Side-chain replacements in a nanobody designed against a DUF4160 protein

The target is a DUF4160 domain-containing protein from an Acidobacteriota bacterium.

Target sequence: MPTVLRQAAFDFMVYTHDHLPAHVHIWKGGNELIVNLGDDAASAAVRENNGMSRAEAKRAWQIVVAQRDFLLEEWRSIHGNEEA

Starting nanobody, numbered sequentially rather than by an antibody scheme: QVQLVESGGGSVQAGGSLRLSCAASGSRRSIRVMGWFRQAPGKEREGVAALLTIGGSTYYADSVKGRFTVSLDNAKNTVYLQMNSLKPEDTALYYCAASSVYDVEILSESSYDYWGQGTQVTVSA

Predicted starting complex, target first:
């Protein structure tokens, strides 16, 4: 199960076979948002919105910004390419 | 499958200290959160302390802040609960818990998938 964070009924997922740039898949109610984590906290950006409302996409994005350090650590741990 | 085994429980006078240990074994690669819960007779089980296995952030119930410290030995896959300045109100069965998911309700028992059998802590007046 690729979920690494659960908050506000969103599941935040990092898949093992996904590739750079570092990103997270957010699921709620069968809908998906994909957010690039960016090079720093200010640069996280929505890559793709697959069915989330505008309001839920904004909330999910805000959580990604707030939890970015945790999500990036999980990306690096799962993909191994930044922590030898 | 993750198995959790608690140890270190016992009886102590008020003001004393105890250190609980919880060893995790099995498929432990995906454990992201470890925590301690307790259940006093006739009460609901409540979260006491927890930590993230990556980054090391710690979380405490208000009732134990400043008295209890949670820590992790990653090499041994063992979480500890150092309990200082113990009070009779701390008397409970203490459980270790673990999850593969960081749920931000980190002191909620519904956030955890794996549970130990519990170790008794008794604090005399």
């Amino acid at each position: 199960m690729p979920t690494v964070l659960r908050q506000a009924a969103f599941d935040f997922m990092v898949y093992t076979h996904d590739h750079l740039p570092a990103h997270v898949h957010i699921w709620k109610g069968g809908n998906e948002l994909i957010v690039n984590l960016g090079d720093d906290a200010a640069s996280a950006a929505v890559r793709e919105n697959n069915g989330m409302s505008r309001a839920e996409a904004k909330r999910a994005w805000q959580i990604v910004v707030a939890q970015r350090d945790f999500l990036l650590e999980e990306w690096r741990s799962i993909h191994g390419n930044e922590e030898a | 499958q993750v198995q959790l085994v608690e140890s270190g429980g016992g009886s102590v006078q008020a003001g004393g200290s105890l250190r609980l240990s919880c060893a995790a074994s099995g498929s432990r690669r995906s454990i992201r959160v470890m925590g301690w819960f307790r259940q006093a007779p006739g009460k609901e089980r409540e979260g006491v302390a927890a930590l993230l296995t990556i980054g090391g952030s710690t979380y405490y119930a208000d009732s134990v802040k400043g008295r209890f410290t949670v820590s992790l030995d990653n090499a041994k896959n063992t979480v500890y609960l150092q309990m200082n300045s113990l009070k009779p109100e701390d008397t409970a069965l203490y459980y270790c818990a673990a999850s593969s998911v960081y749920d931000v309700e980190i002191l909620s028992e519904s956030s955890y998938d794996y549970w130990g059998q519990g170790t008794q802590v008794t604090v005399s007046a």

All structures and effects on binding described here are computed predictions, presumably reasonable estimates but not measurements.

The first step makes the replacement R32M in the binder's CDR1, where the arginine lies against target V4 and forms a salt bridge with target E74. The change is predicted to impair binding, so the starting design remains the incumbent, the best design so far. The variant cannot be placed reliably on the target. Methionine is long but uncharged, and losing the salt bridge is a likely cause.

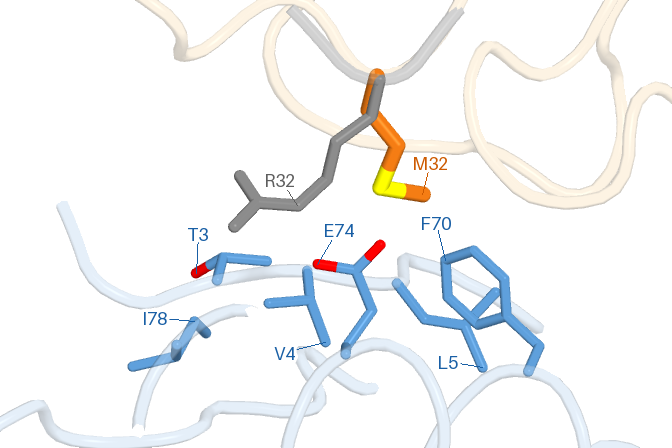
R32M laid onto the earlier design's pose, with the old side chain in gray, the new one in orange and target residues, including V4 and E74, in blue. Dashes in these pictures mark polar contacts in a single prediction; the text goes by what most predictions agree on, which may be fewer bonds.

Step 2 introduces I54L in CDR2, where the isoleucine rests against E73 on a target helix. This variant is expected to be a much stronger binder and becomes the incumbent. The leucine touches target E74 as well as E73. The two side chains are equal in size, so the gain probably comes from shape: branching farther from the backbone may fit better along the glutamates' nonpolar stems.

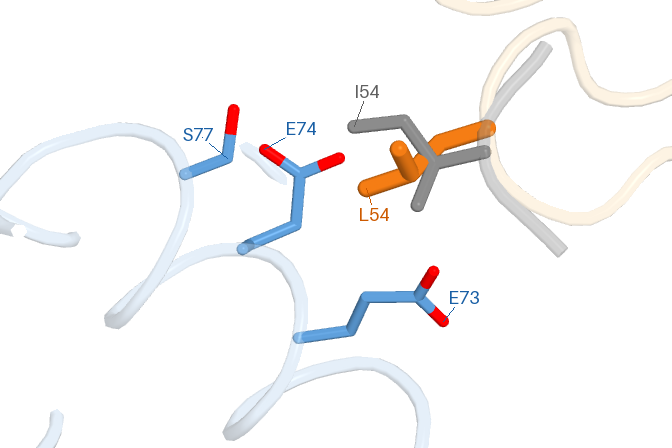
I54L beside target E73, E74 and S77.

Step 3 changes the neighboring binder residue with G55L. The glycine only grazes target E73. The replacement is predicted to improve binding and is carried forward. Leucine sits against target F70 and E73, presumably covering helix surface that glycine, with no side chain, leaves open.

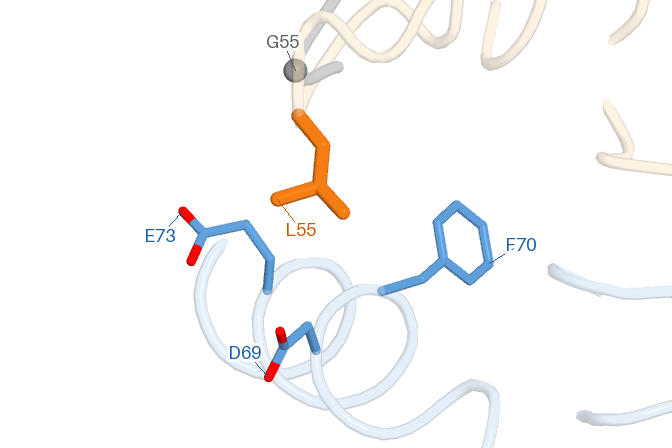
G55L with target D69, F70 and E73.

Step 4 moves to CDR3 with Y102R. The tyrosine forms backbone-to-backbone hydrogen bonds with V4 and R6 of a target strand and nestles against target L5 and F70. Predicted binding is severely impaired, and the tyrosine stays. No dependable bound arrangement emerges, plausibly because a charged side chain is poorly suited to this nonpolar patch between strand and helix.

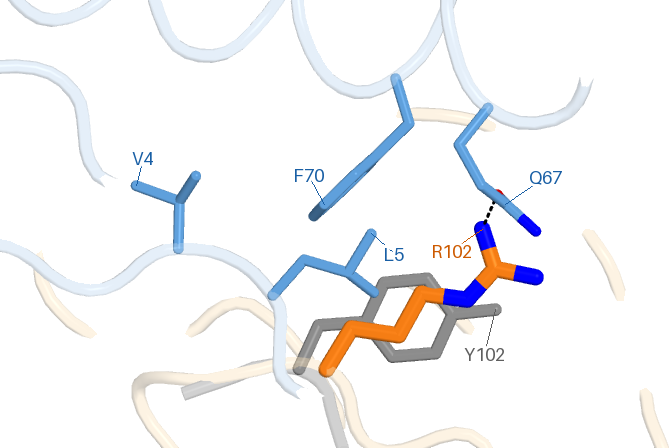
Y102R among target V4, L5, Q67 and F70.

Step 5 combines V101K and Y102N. The binder's valine contacts target T3, L5 and R6, next to the tyrosine's site on target L5 and F70. The variant is expected to be a far weaker binder and is set aside. Its position on the target is uncertain. Both replacements put polar groups where largely nonpolar side chains sat, but this step cannot divide the loss between them.

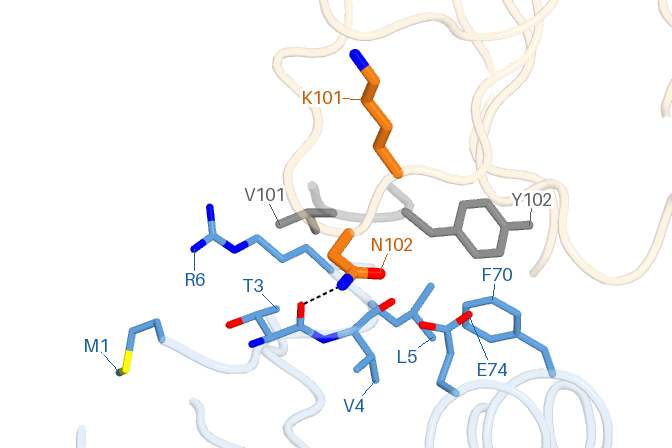
V101K and Y102N near target T3, V4, L5, R6 and F70.

In step 6, Y102S alone replaces the ring that meets target L5 and F70. It is predicted to impair binding greatly, and the incumbent stands. Again the modelled complex is unreliable. Serine is neutral, so the charge of arginine cannot be the whole explanation at this position; loss of the broad aromatic surface would fit both results.

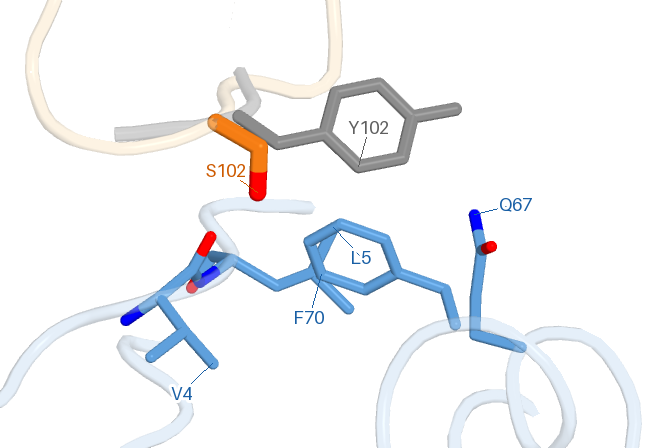
Y102S laid onto the earlier design's pose, with target V4, L5, Q67 and F70.

Step 7 pairs S99A with V104P in CDR3. The serine has no consistent contact with the target, while the valine touches target Q7 and forms a backbone hydrogen bond with target R6. Together they are predicted to improve binding, and both enter the incumbent. The alanine also stays clear of the target. Proline, lacking an amide hydrogen, gives up the hydrogen bond but lies against target L5 and Q7, and binder D103 loses its close contact with target R6. Either replacement might favor the loop's bound shape, so neither can take the credit alone.

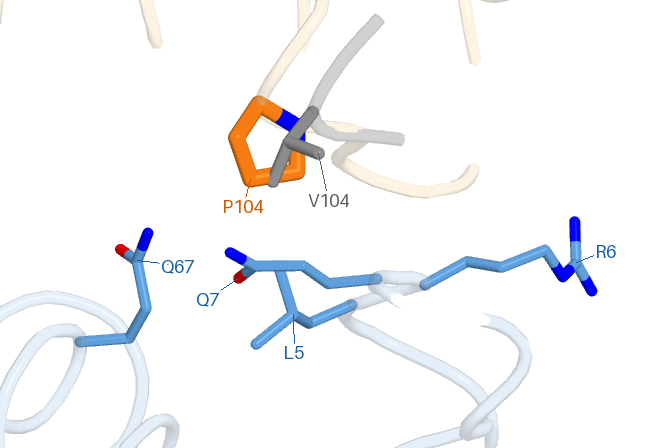
V104P with target L5, R6, Q7 and Q67.

Step 8 applies P104I to the proline now resting on target L5 and Q7. The result is expected to be a weaker binder, so proline is retained. Isoleucine restores the backbone hydrogen bond to target R6 and still meets Q7, but loses the L5 contact. The hydrogen bond is evidently not enough, and the larger side chain may fit less comfortably.

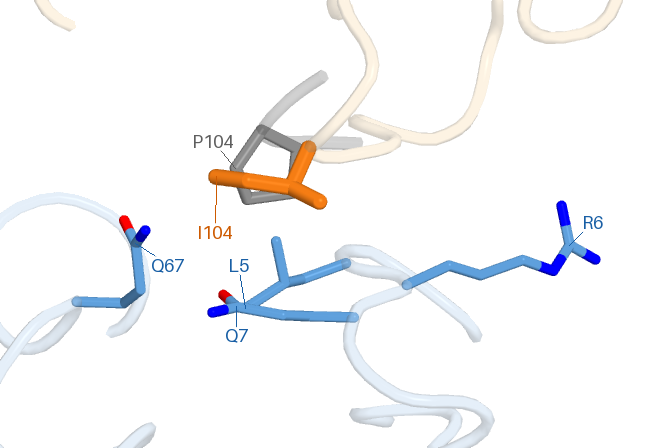
P104I beside target L5, R6, Q7 and Q67.

Step 9 makes L52Y in CDR2, at a leucine that only brushes target F70 in the incumbent. This is predicted to impair binding sharply and is not kept. The variant has no trustworthy placement from which to read contacts. One possibility is that the bulky ring crowds the target helix or the binder's own loops.

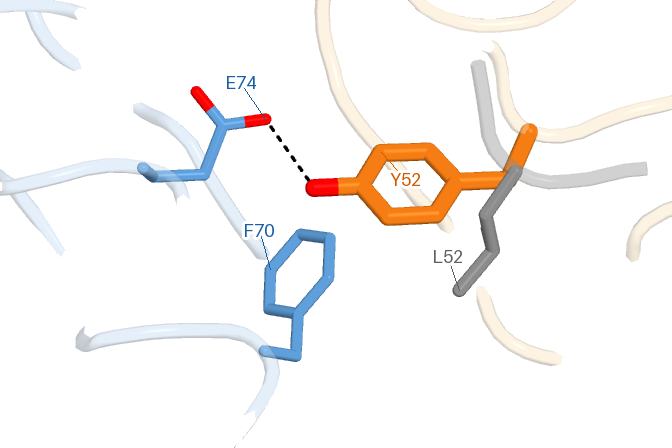
L52Y near target F70 and E74.

Step 10 joins L55D with V101W. At this stage the leucine covers target D69, F70 and E73, and the valine meets target M1, T3, L5 and R6. A much weaker binder is expected, and both replacements are dropped. How the variant would sit is unclear. Aspartate could be repelled by the acidic helix face, and tryptophan could be too large for its site, but their effects are not separated.

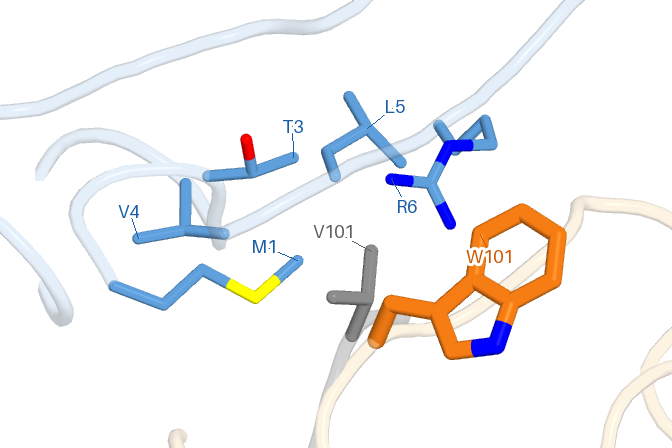
V101W laid onto the earlier design's pose, with target M1, T3, V4, L5 and R6.

Step 11 introduces S111N at a CDR3 position with no regular target contact. Predicted binding is essentially unchanged, and the incumbent keeps its serine. The asparagine likewise makes no lasting contact, which probably explains the tolerance. Elsewhere, a contact between binder L54 and target S77 disappears at no apparent cost.

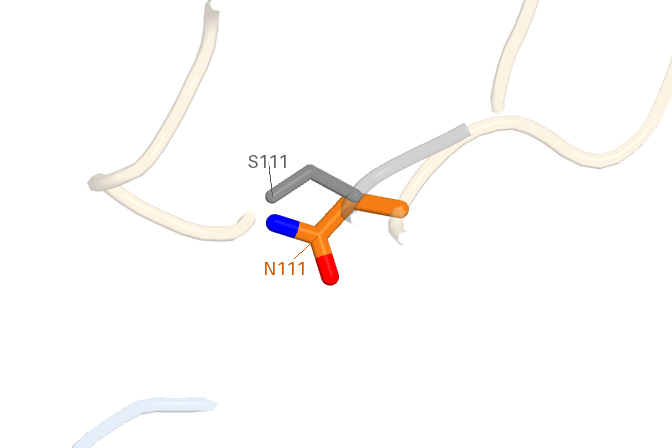
S111N, with no target residue close enough to be drawn.

Step 12 returns to CDR1 with R32P, removing the arginine that touches target V4 and pairs with target E74. The replacement is predicted to impair binding heavily and is discarded. Proline scarcely reaches target E74, which instead forms a salt bridge with binder R29. That bridge does not make up the loss, suggesting that the arginine's exact position matters. Proline may also distort the loop.

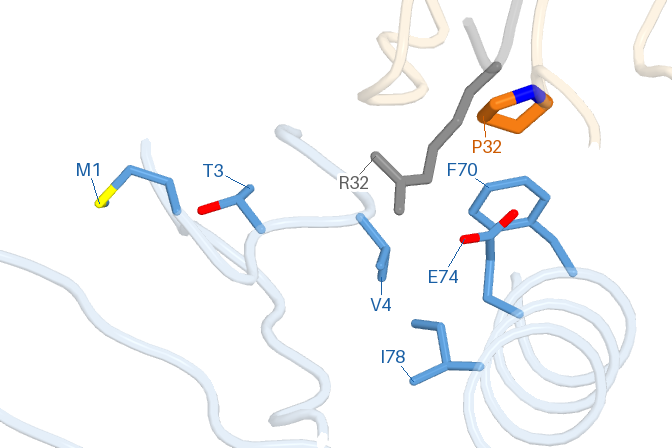
R32P with target residues including T3, V4, E74 and I78.

Step 13 makes I31R and M34L, two CDR1 replacements at residues that do not consistently touch the target. The variant is expected to be a stronger binder and takes over as the incumbent. Neither new side chain makes a stable target contact, and binder L54 loses its contact with target S77, so the contacts do not explain the gain. Either replacement could act indirectly, perhaps by positioning the loop that carries binder R32.

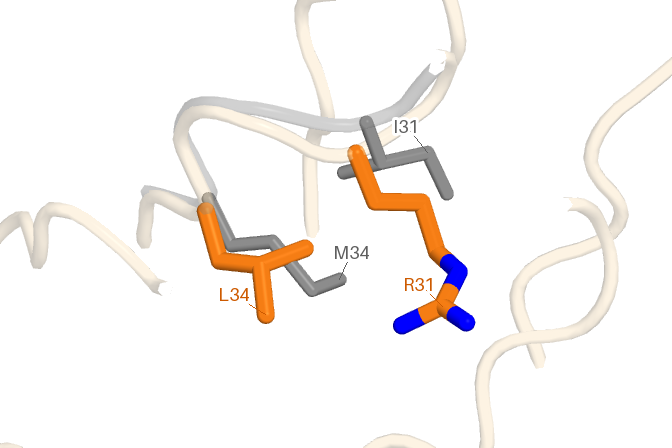
I31R and M34L, with no target residue near enough to be shown.

In step 14, P104V restores the original residue in place of the proline against target L5 and Q7. Binding is predicted to stay about the same, and proline remains. Valine keeps the Q7 contact and trades L5 for the backbone hydrogen bond to target R6. Binder D103 meets target R6 again, and binder R28 gains a salt bridge with target E74 and a hydrogen bond to target S77. The two arrangements appear comparable, which cautions against crediting step 7 to proline.

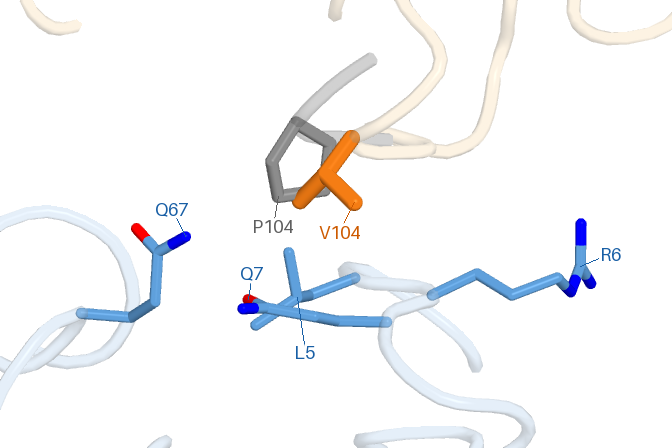
P104V alongside target L5, R6, Q7 and Q67.

Step 15 makes R32K. In the incumbent, this arginine hydrogen-bonds to the backbone of target T3, besides touching target V4 and pairing with target E74. The variant is expected to be a far weaker binder, and arginine is kept. Lysine preserves the salt bridge but loses the T3 and V4 contacts, while binder L52 settles against target F70. Charge alone thus seems insufficient. Arginine's flat, branched tip probably engages strand and helix together in a way that lysine, methionine and proline cannot.

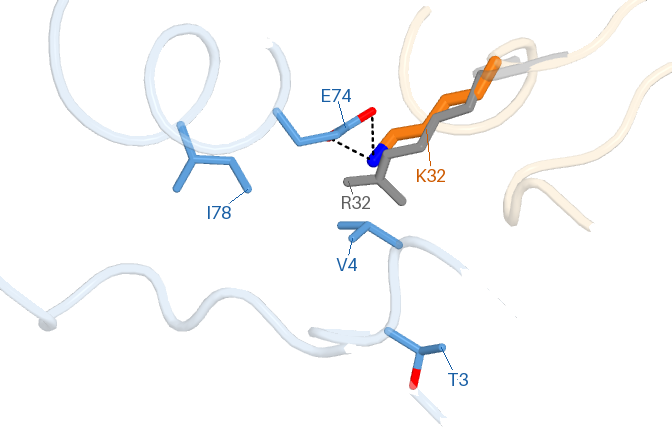
R32K among target T3, V4, E74 and I78.

Step 16 applies Y102N by itself, at the tyrosine that pairs with the backbone of target V4 and R6 and lies on target L5 and F70. It is predicted to impair binding severely and is not adopted. Asparagine retains all these partners. Binder P104 loses contact with target L5, while binder R28 gains links to target E74 and S77. A small polar amide can evidently touch the same residues, but it probably buries much less nonpolar surface than a ring does.

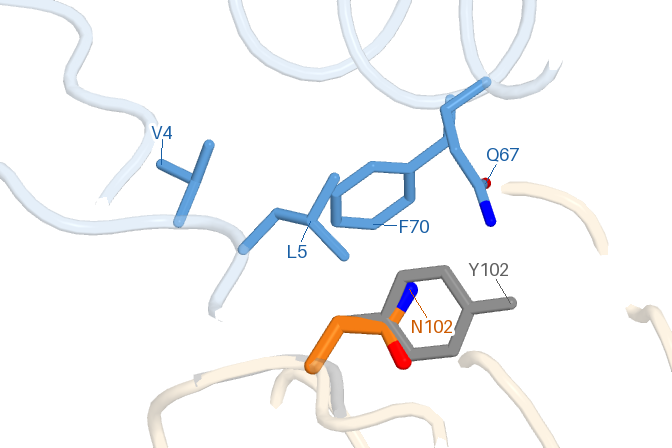
Y102N with target V4, L5, Q67 and F70.

Step 17 makes Y102M at the same site over target L5 and F70. A weaker binder is expected, so tyrosine stays, although the penalty is smaller than with arginine, serine or asparagine. Methionine keeps the backbone hydrogen bonds and the L5 and F70 contacts, and binder R28 gains a hydrogen bond to target S77. A flexible nonpolar chain appears to be a partial substitute for the aromatic ring.

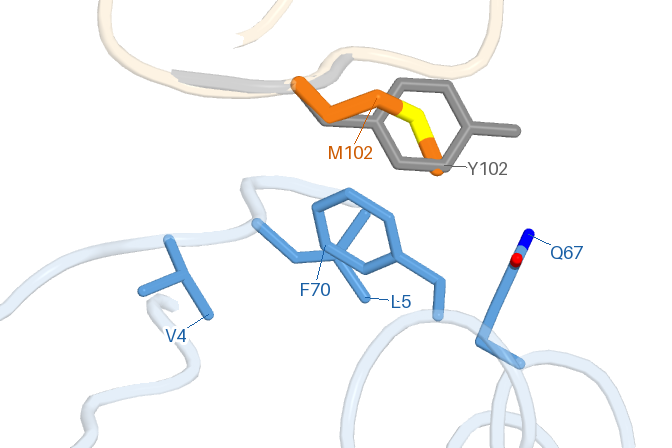
Y102M near target V4, L5, Q67 and F70.

Step 18 combines D103S and P104V. The aspartate makes only glancing contact with target R6, and the proline meets target L5 and Q7. The pair is predicted to impair binding greatly, leaving the incumbent in place. No reliable complex is obtained. Because P104V alone is neutral in the same design, the loss points to D103S, at least alongside valine. The aspartate may complement the charge of target R6 or help shape CDR3.

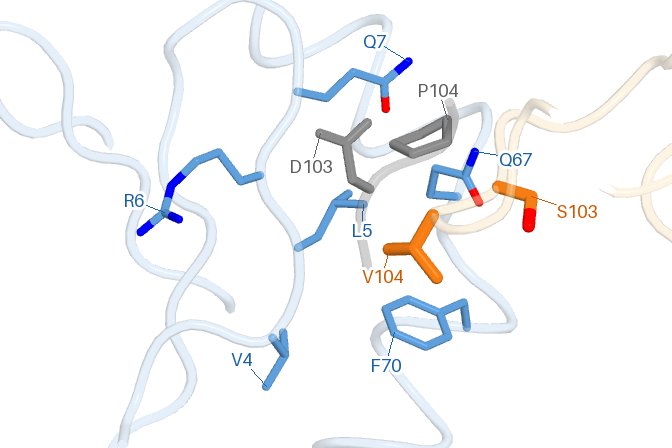
D103S and P104V with target residues including L5, R6 and Q7.

The best design overall is the incumbent from step 13, carrying I31R, M34L, I54L, G55L, S99A and V104P. It is expected to be a much stronger binder than the starting nanobody, and its interface is modelled with confidence.

Final sequence: QVQLVESGGGSVQAGGSLRLSCAASGSRRSRRVLGWFRQAPGKEREGVAALLTLLGSTYYADSVKGRFTVSLDNAKNTVYLQMNSLKPEDTALYYCAAASVYDPEILSESSYDYWGQGTQVTVSA

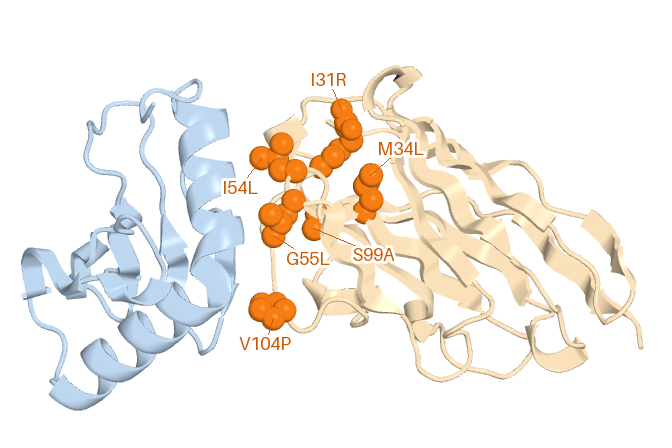
The whole final complex, with the target in pale blue, the binder in pale orange and the side chains that differ from the start as orange spheres.

The predictions favor a binder that grips both the target strand from V4 to Q7 and the helix bearing F70, E73 and E74. Binder R32 and Y102 each span these elements. Position 32 does best with arginine, which reaches target T3, V4 and E74. Position 102 does best with tyrosine, whose backbone pairs with the strand while the residue covers target L5 and F70. Along the helix, leucines are favored at binder positions 54 and 55, and binder R29 rests on target I78. Along the strand, the favored design keeps binder V101 and D103, with either proline or valine at 104. Binder R31, L34 and A99 accompany predicted gains without direct contact, though their individual effects are unresolved.

The predictions disfavor replacing binder R32, even with lysine, and placing small polar or charged residues at 102, where methionine also falls short. They also argue against tyrosine at 52, isoleucine at 104 and serine at 103 next to V104. Aspartate at 55 and lysine or tryptophan at 101 are suspect on chemical grounds, but each appears only in combination with another replacement.